Client: The target is a helicase-associated domain-containing protein from Sinomonas, possibly just one domain of it: MDEVMRQRMAREITGLPEPKQPEDQFARILHALADFHERHDRVPEWNAEEASESWLGAWLEAQRAAERSGTLPESRSRMIEEILGAHWA

The starting antibody Fv, numbered sequentially along each chain, is: VH: EVQLVESGGSVVQPGRALRLSCAASGITRKYDLIYWVRQAPGKGLEWLGYIVLGDDSTYYADSVKGRFTISRDNSKNTLYLQMNSLRIEDTAVYYCAKDGRLERPTPNPLAVWGQGTTVTVSS VL: QSVLTQPRSVSGSPGQSVTISCTGTSSDVGGLNFVSWYQQHPGKAPKFMIYDVSRRPSGVPDRFSGSKSGNTASLIISGLQAEDEADYYCSSSSFLSPPVFGGGTQLTVL

Folding the sequences together gives this model.
């Protein structure tokens, strides 16, 4: 992924209202997170070379921020916890 | 390994209902997505909707919203596509498909497909 | 909602290379969208051939490759073989959007 693509990706991620993300989008992203974690036994990194891993890592960081600030819905927090474990945030 | 087998396709008259089944085996995780996709004779692929395993939430394409319903039985090994108010343009081969396990996360790649079941709507 | 544009048909001779294009917009192919390609022989289910623009799933020969430039993705098939004669579909998706498909391209191997 080139630098222009990374910059475009960052703009898309920072423009998302993560706690209010539509349920269908959340479901698709959660699936991708589960698949990544199962395959790699780690979390995706926001600074990864691959665009998809970097996007997913940045998304996860946004969920962590929402959890720490108390704005992440409890049902979403539980779904992420089922994939990553109790200390995911 | 994941295997998907569709069944229940038949010839029906317009206005009738039909339920298709997708027998899914080898699925070991929550939050996997199973799609229904159709292909009219001589035409391309059209996704219809999907179900999230684990919480059974469902999502639909605008073209079938309100007429088609995706569900899963209590055994969680079989998915259904309930098609109501069938029209001639619903004539197609119907597939269930699952995203695959890939080395890199990608959004919604349909890596695993069943063989399809044929629905013909004619008077 | 949008349909991706593919040529209706392409042809090539055994051993040659062909390119199948898939053109969309900056919001589907040209954006942070991920392009996949499917091969479909008559009467068969689609077979997953390329994901994430250029990656091959296990078992797909390396004579199949993919690329993207601007709003156009390309499937390149080198060393054409008779069994490559099939329909080919592109698809674009993102973490925010369900997949959209191209109309399909019929490849004839002459």
């Amino acid at each position: 992924m080139d630098e222009v693509m990374r910059q475009r990706m960052a703009r898309e991620i920072t423009g998302l209202p993560e706690p209010k993300q539509p349920e269908d989008q959340f479901a698709r992203i959660l699936h991708a997170l589960a698949d990544f974690h199962e395959r790699h036994d780690r979390v995706p990194e926001w600074n990864a070379e691959e665009a998809s891993e970097s996007w997913l890592g940045a998304w996860l960081e946004a969920q962590r921020a929402a959890e720490r600030s108390g704005t992440l819905p409890e049902s979403r927090s539980r779904m992420i916890e089922e994939i990553l474990g109790a200390h995911w945030a | 390994e994941v295997q998907l087998v569709e069944s229940g396709g038949s010839v029906v008259q317009p206005g009738r209902a039909l339920r298709l089944s997708c027998a899914a085996s080898g699925i070991t995780r929550k939050y996997d997505l199973i799609y229904w996709v159709r292909q009219a004779p001589g035409k391309g692929l059209e996704w219809l909707g999907y179900i999230v395993l684990g919480d059974d939430s469902t999502y639909y394409a605008d073209s079938v919203k309100g007429r088609f319903t995706i569900s899963r039985d209590n055994s969680k090994n079989t998915l259904y596509l309930q098609m109501n108010s069938l029209r001639i343009e619903d004539t197609a081969v119907y597939y269930c498909a699952k995203d695959g396990r890939l080395e890199r996360p990608t959004p919604n790649p349909l890596a695993v497909w069943g063989q399809g079941t044929t629905v013909t709507v004619s008077s | 909602q949008s349909v991706l544009t593919q040529p209706r048909s392409v042809s090539g001779s055994p051993g040659q290379s062909v390119t199948i294009s898939c053109t969309g917009t900056s919001s589907d192919v040209g954006g942070l969208n991920f392009v996949s390609w499917y091969q479909q022989h008559p009467g068969k289910a689609p077979k997953f051939m390329i994901y994430d623009v250029s990656r091959r799933p296990s078992g797909v020969p390396d004579r199949f490759s993919g690329s993207k430039s601007g709003n156009t993705a390309s499937l390149i098939i080198s060393g054409l073989q008779a069994e490559d004669e099939a329909d080919y579909y592109c698809s674009s998706s993102s973490f925010l959007s369900p997949p959209v498909f191209g109309g399909g391209t019929q490849l004839t191997v002459l």

Where is the site?

Consultant: It is mostly helical, centred on target Glu23 to His40 and Glu50 to Leu56, with Met79, Glu82 and Ile83 alongside. Every structure and outcome here is a computed prediction, with no experiment to confirm it.

Client: Is light G30Y tolerated without loss of affinity?

Consultant: No, predicted affinity falls sharply. Light Gly30 in CDR-L1 makes a backbone hydrogen bond to target Arg8, and the mutant has no reliable pose. The loop may need glycine's flexibility or lack room for a ring.

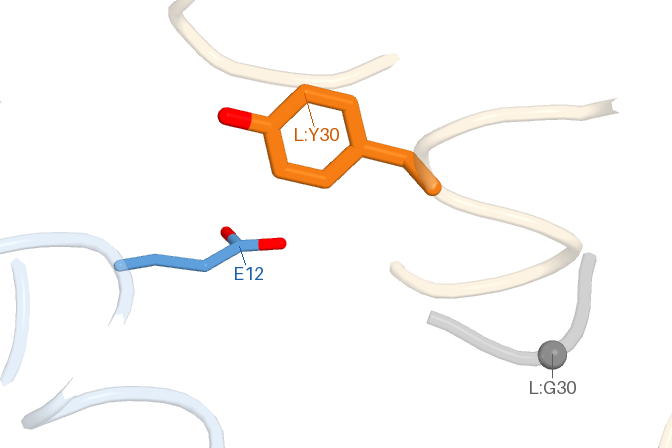
Light G30Y overlaid on the earlier pose near target Glu12, with the old side chain gray, the new one orange and target residues blue. Throughout, dashed lines are the polar contacts of just the one model drawn; the discussion ignores those that don't recur across predictions.

Client: Does heavy Y31F reduce the hold on the target?

Consultant: No, the predicted hold is about the same, so the starting design remains the current lead. Phenylalanine at this CDR-H1 position keeps the packing against target Leu30 and Ile83 and the backbone bond to His31, and adds Ala34. The hydrogen bond to target Glu82 disappears, suggesting the hydroxyl is dispensable.

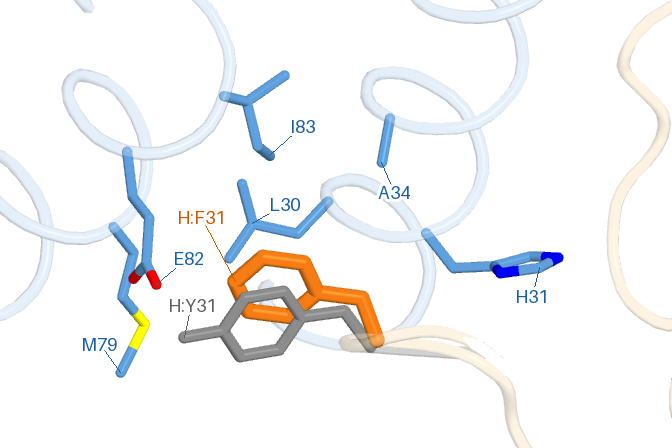
Heavy Y31F among target Leu30, His31, Ala34, Glu82 and Ile83.

Client: How does light G31E with light S94T stack up against the current lead?

Consultant: Behind it on predicted binding, with no dependable pose. Light Gly31 only grazes target Met5 and Arg8, and light Ser94 grazes target Arg28. Either larger side chain might crowd its loop, but their effects cannot be separated.

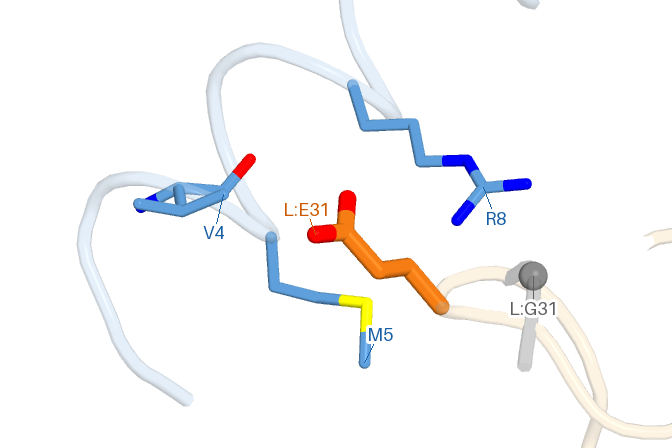
Light G31E overlaid on the earlier pose near target Val4, Met5 and Arg8.

Client: Is heavy Y35A tolerated?

Consultant: No, much of the predicted affinity is lost, and the pose becomes uncertain. Heavy Tyr35 only brushes target Arg28, too little to explain that. Alanine may leave a cavity beneath the binding loops.

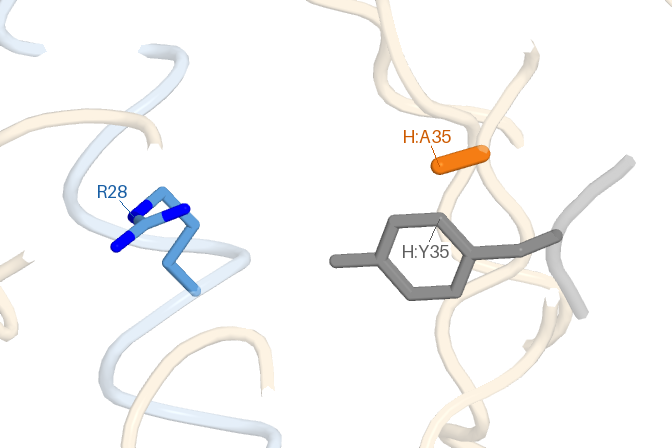
Heavy Y35A near target Arg28.

Client: Does heavy R101E with light F34Y loosen the hold?

Consultant: Probably, in the prediction, and no clear pose emerges. Heavy Arg101 in CDR-H3 forms a salt bridge with target Glu38, while light Phe34 rests against target Ser52. Glutamate could be repelled by Glu38, though the added hydroxyl may also matter.

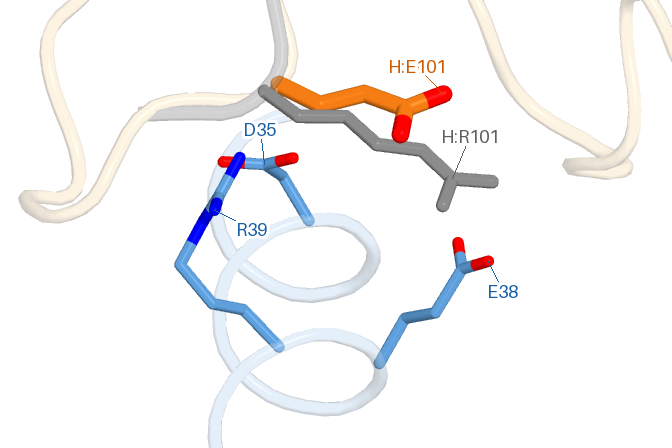
Heavy R101E near target Asp35, Glu38 and Arg39.

Client: Where does heavy Y31H with light S97I stand?

Consultant: Behind the current lead in predicted binding, without a settled pose. Histidine is smaller and more polar than tyrosine or phenylalanine, so it may suit target Leu30 and Ile83 less well. Replacing light Ser97, which skims target Arg28, could also be responsible.

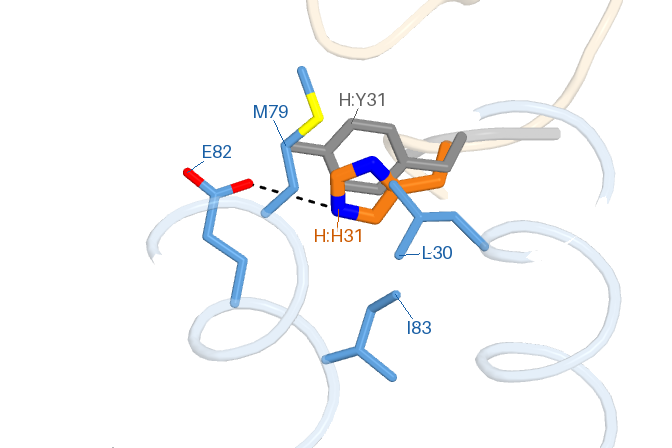
Heavy Y31H near target Leu30, Met79, Glu82 and Ile83.

Client: Does affinity survive heavy Y31E with heavy Y59R?

Consultant: The predicted loss is large, and no trustworthy pose remains. Heavy Tyr59 in CDR-H2 lies against target Glu23 and Asp24, hydrogen bonding to the Glu23 backbone. The mutant loses both rings and puts an acid by the target's hydrophobic patch and Glu82; either mutation could be costly.

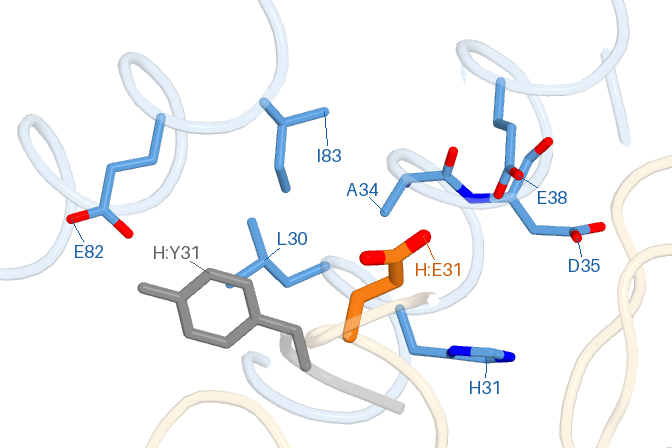
Heavy Y31E overlaid on the earlier pose near target Leu30, Glu82 and Ile83.

Client: Does heavy Y35Q with heavy P105I weaken the hold?

Consultant: No, the predicted hold is essentially unchanged, and the current lead stays. Heavy Pro105 sits against target Phe36, Ser52 and Leu56. Isoleucine keeps Phe36 and the backbone bond to Ser52, but shifts toward Ala32, Asp35 and Arg39. Heavy Gln35 makes no lasting target contact, yet may fill space that alanine cannot, unless the isoleucine is compensating.

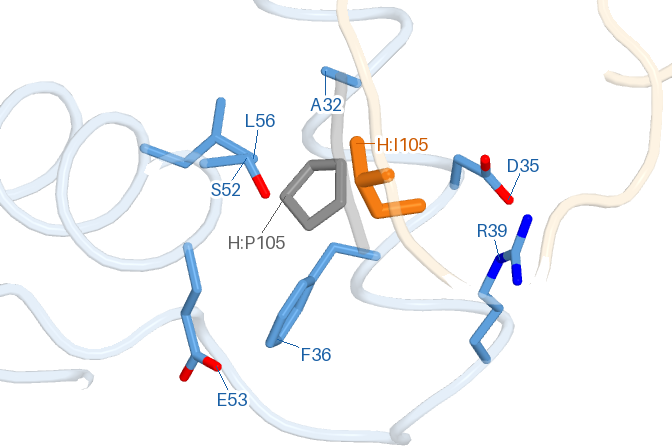
Heavy P105I among target Ala32, Asp35, Phe36, Arg39 and Ser52.

Client: How does heavy L102Y with light F95Q compare?

Consultant: Far behind on predicted binding, with no reliable pose. Light Phe95 in CDR-L3 nestles among target Ile29, Ala32, Ser52, Trp55 and Leu56, a largely hydrophobic pocket that should suit glutamine poorly. Heavy Leu102 bonds through its backbone to target Arg39, and tyrosine might disturb that too.

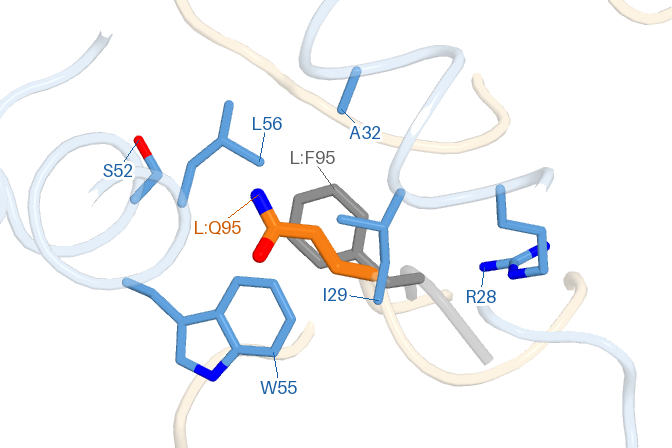
Light F95Q among target Ile29, Ala32, Trp55 and Leu56.

Client: Is light N33V with light P99L tolerated?

Consultant: Yes, predicted affinity even improves, and this becomes the current lead. Neither position touches the target consistently, before or after, so contacts do not explain it. One or both may help shape CDR-L1 and CDR-L3.

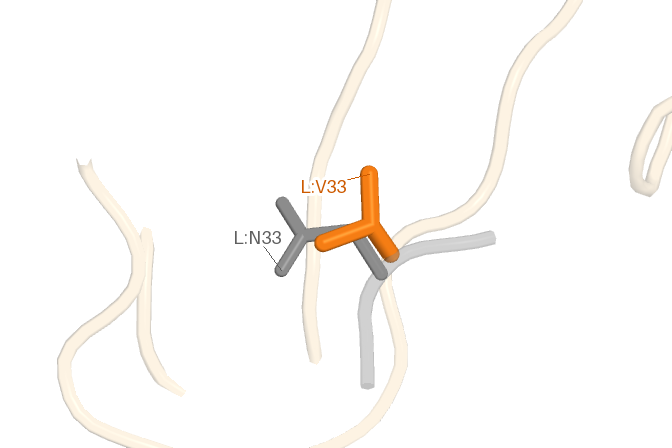
Light N33V, with no target residue close enough to draw.

Client: Does heavy R101P reduce the hold?

Consultant: Yes, the predicted hold is much weaker and the pose uncertain. In this lead, heavy Arg101 sits near the like charge of target Arg39, so removing it might seem helpful. Proline, however, restricts the backbone and may distort CDR-H3.

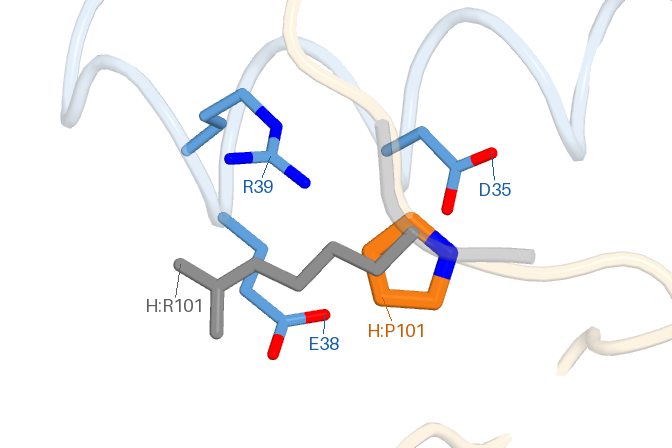
Heavy R101P near target Asp35, Glu38 and Arg39.

Client: How does heavy L53V stack up?

Consultant: Ahead on predicted binding, so it joins the current lead. Neither leucine nor valine at this CDR-H2 position keeps a target contact. Any benefit is presumably indirect, perhaps through packing between loops.

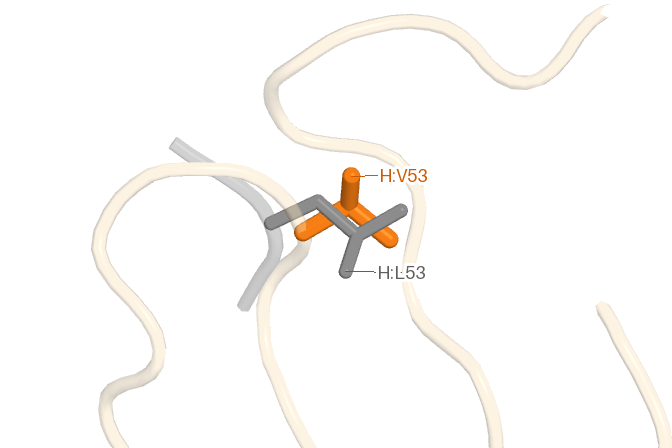
Heavy L53V, with no target residue close enough to draw.

Client: Is heavy R101P tolerated in this lead?

Consultant: No, predicted affinity drops steeply. Here heavy Arg101 has a salt bridge to target Glu38 and a backbone hydrogen bond to Arg39. Proline loses both and merely grazes Arg39.

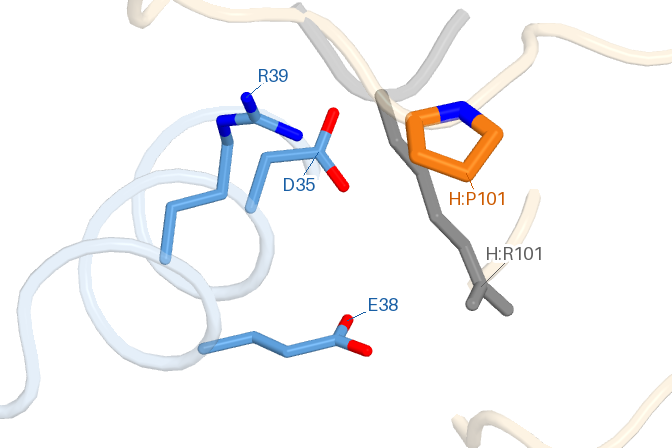
Heavy R101P beside target Asp35, Glu38 and Arg39.

Client: Does heavy D99V together with heavy R101P reduce the hold?

Consultant: No, the predicted hold becomes firmer, and both mutations enter the current lead. Heavy Val99 still packs against target His31, without aspartate's hydrogen bond, while heavy Pro101 just skims target Asp35 and Arg39. Elsewhere, heavy Arg29 gains a bond to the target's Ala34 backbone, heavy Glu103 meets target Arg39, and light Leu32 meets target Ser52.

Proline alone does badly in the same background, so D99V makes the difference, though its effect without proline is unknown. Perhaps removing the aspartate relieves a charge that heavy Arg101 had balanced.

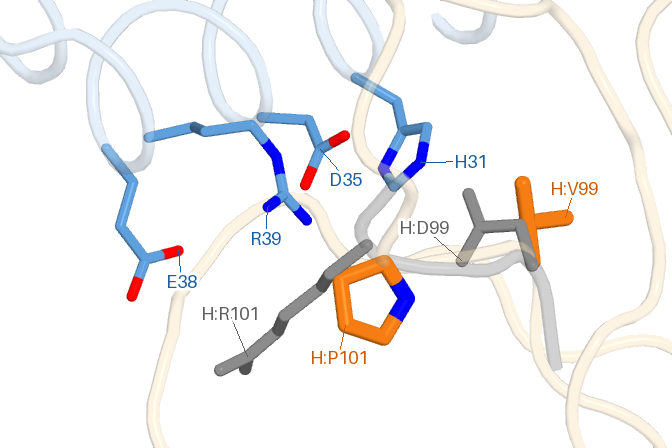
Heavy R101P and D99V near target His31, Asp35, Glu38 and Arg39.

Client: Where does heavy R29S with light L96K stand?

Consultant: Far behind in predicted binding. Serine loses heavy Arg29's salt bridges to target Asp35 and Glu38 and its contacts with Ala34. Light Lys96 keeps the backbone bond to target Gln25, but trades leucine's packing on Gln25 and Trp55 for contacts with Thr14 and Leu16. Either loss could explain the drop.

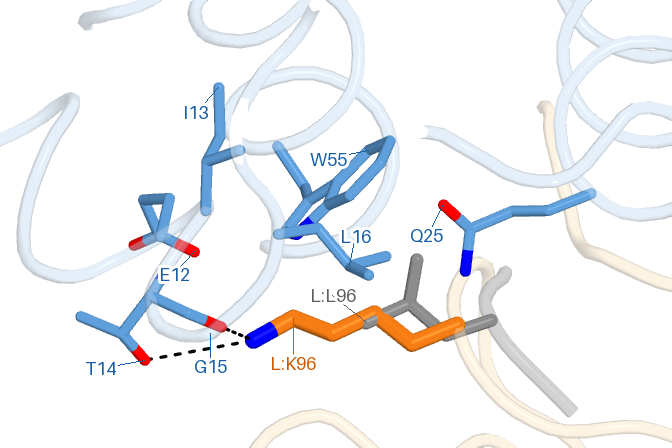
Light L96K near target Thr14, Leu16, Gln25 and Trp55.

Client: Which design is best overall?

Consultant: The one carrying heavy L53V, D99V and R101P with light N33V and P99L. Its predicted binding is far better than the starting design's, and its modelled interface is moderately confident.

Its sequence is: VH: EVQLVESGGSVVQPGRALRLSCAASGITRKYDLIYWVRQAPGKGLEWLGYIVVGDDSTYYADSVKGRFTISRDNSKNTLYLQMNSLRIEDTAVYYCAKVGPLERPTPNPLAVWGQGTTVTVSS VL: QSVLTQPRSVSGSPGQSVTISCTGTSSDVGGLVFVSWYQQHPGKAPKFMIYDVSRRPSGVPDRFSGSKSGNTASLIISGLQAEDEADYYCSSSSFLSPLVFGGGTQLTVL

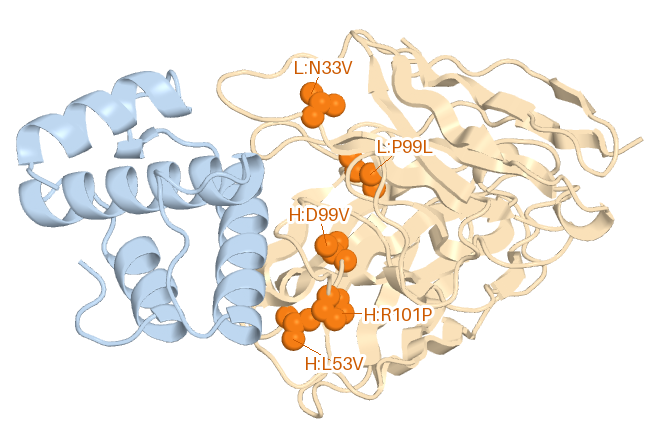
The final complex, with the target pale blue, the binder pale orange and side chains that differ from the start as orange spheres.

Client: What does this target want from a binder?

Consultant: The predictions favor tyrosine or phenylalanine at heavy 31 against target Leu30 and Ile83, and a nonpolar residue at heavy 105 against target Phe36. They also favor keeping light Phe95 and Leu96 around target Trp55, heavy Tyr59 over target Glu23 and Asp24, and heavy Arg29 by target Asp35 and Glu38, although those positions are only changed in pairs. Heavy Arg104 and Lys30, both unmutated, pair with target Glu50 and Glu82.

Behind the interface, they favor heavy Val53 and the light Val33 and Leu99 pair. They argue against tyrosine at light 30, alanine at heavy 35, probably polar replacements in the hydrophobic patches, and proline at heavy 101 unless valine accompanies it at heavy 99.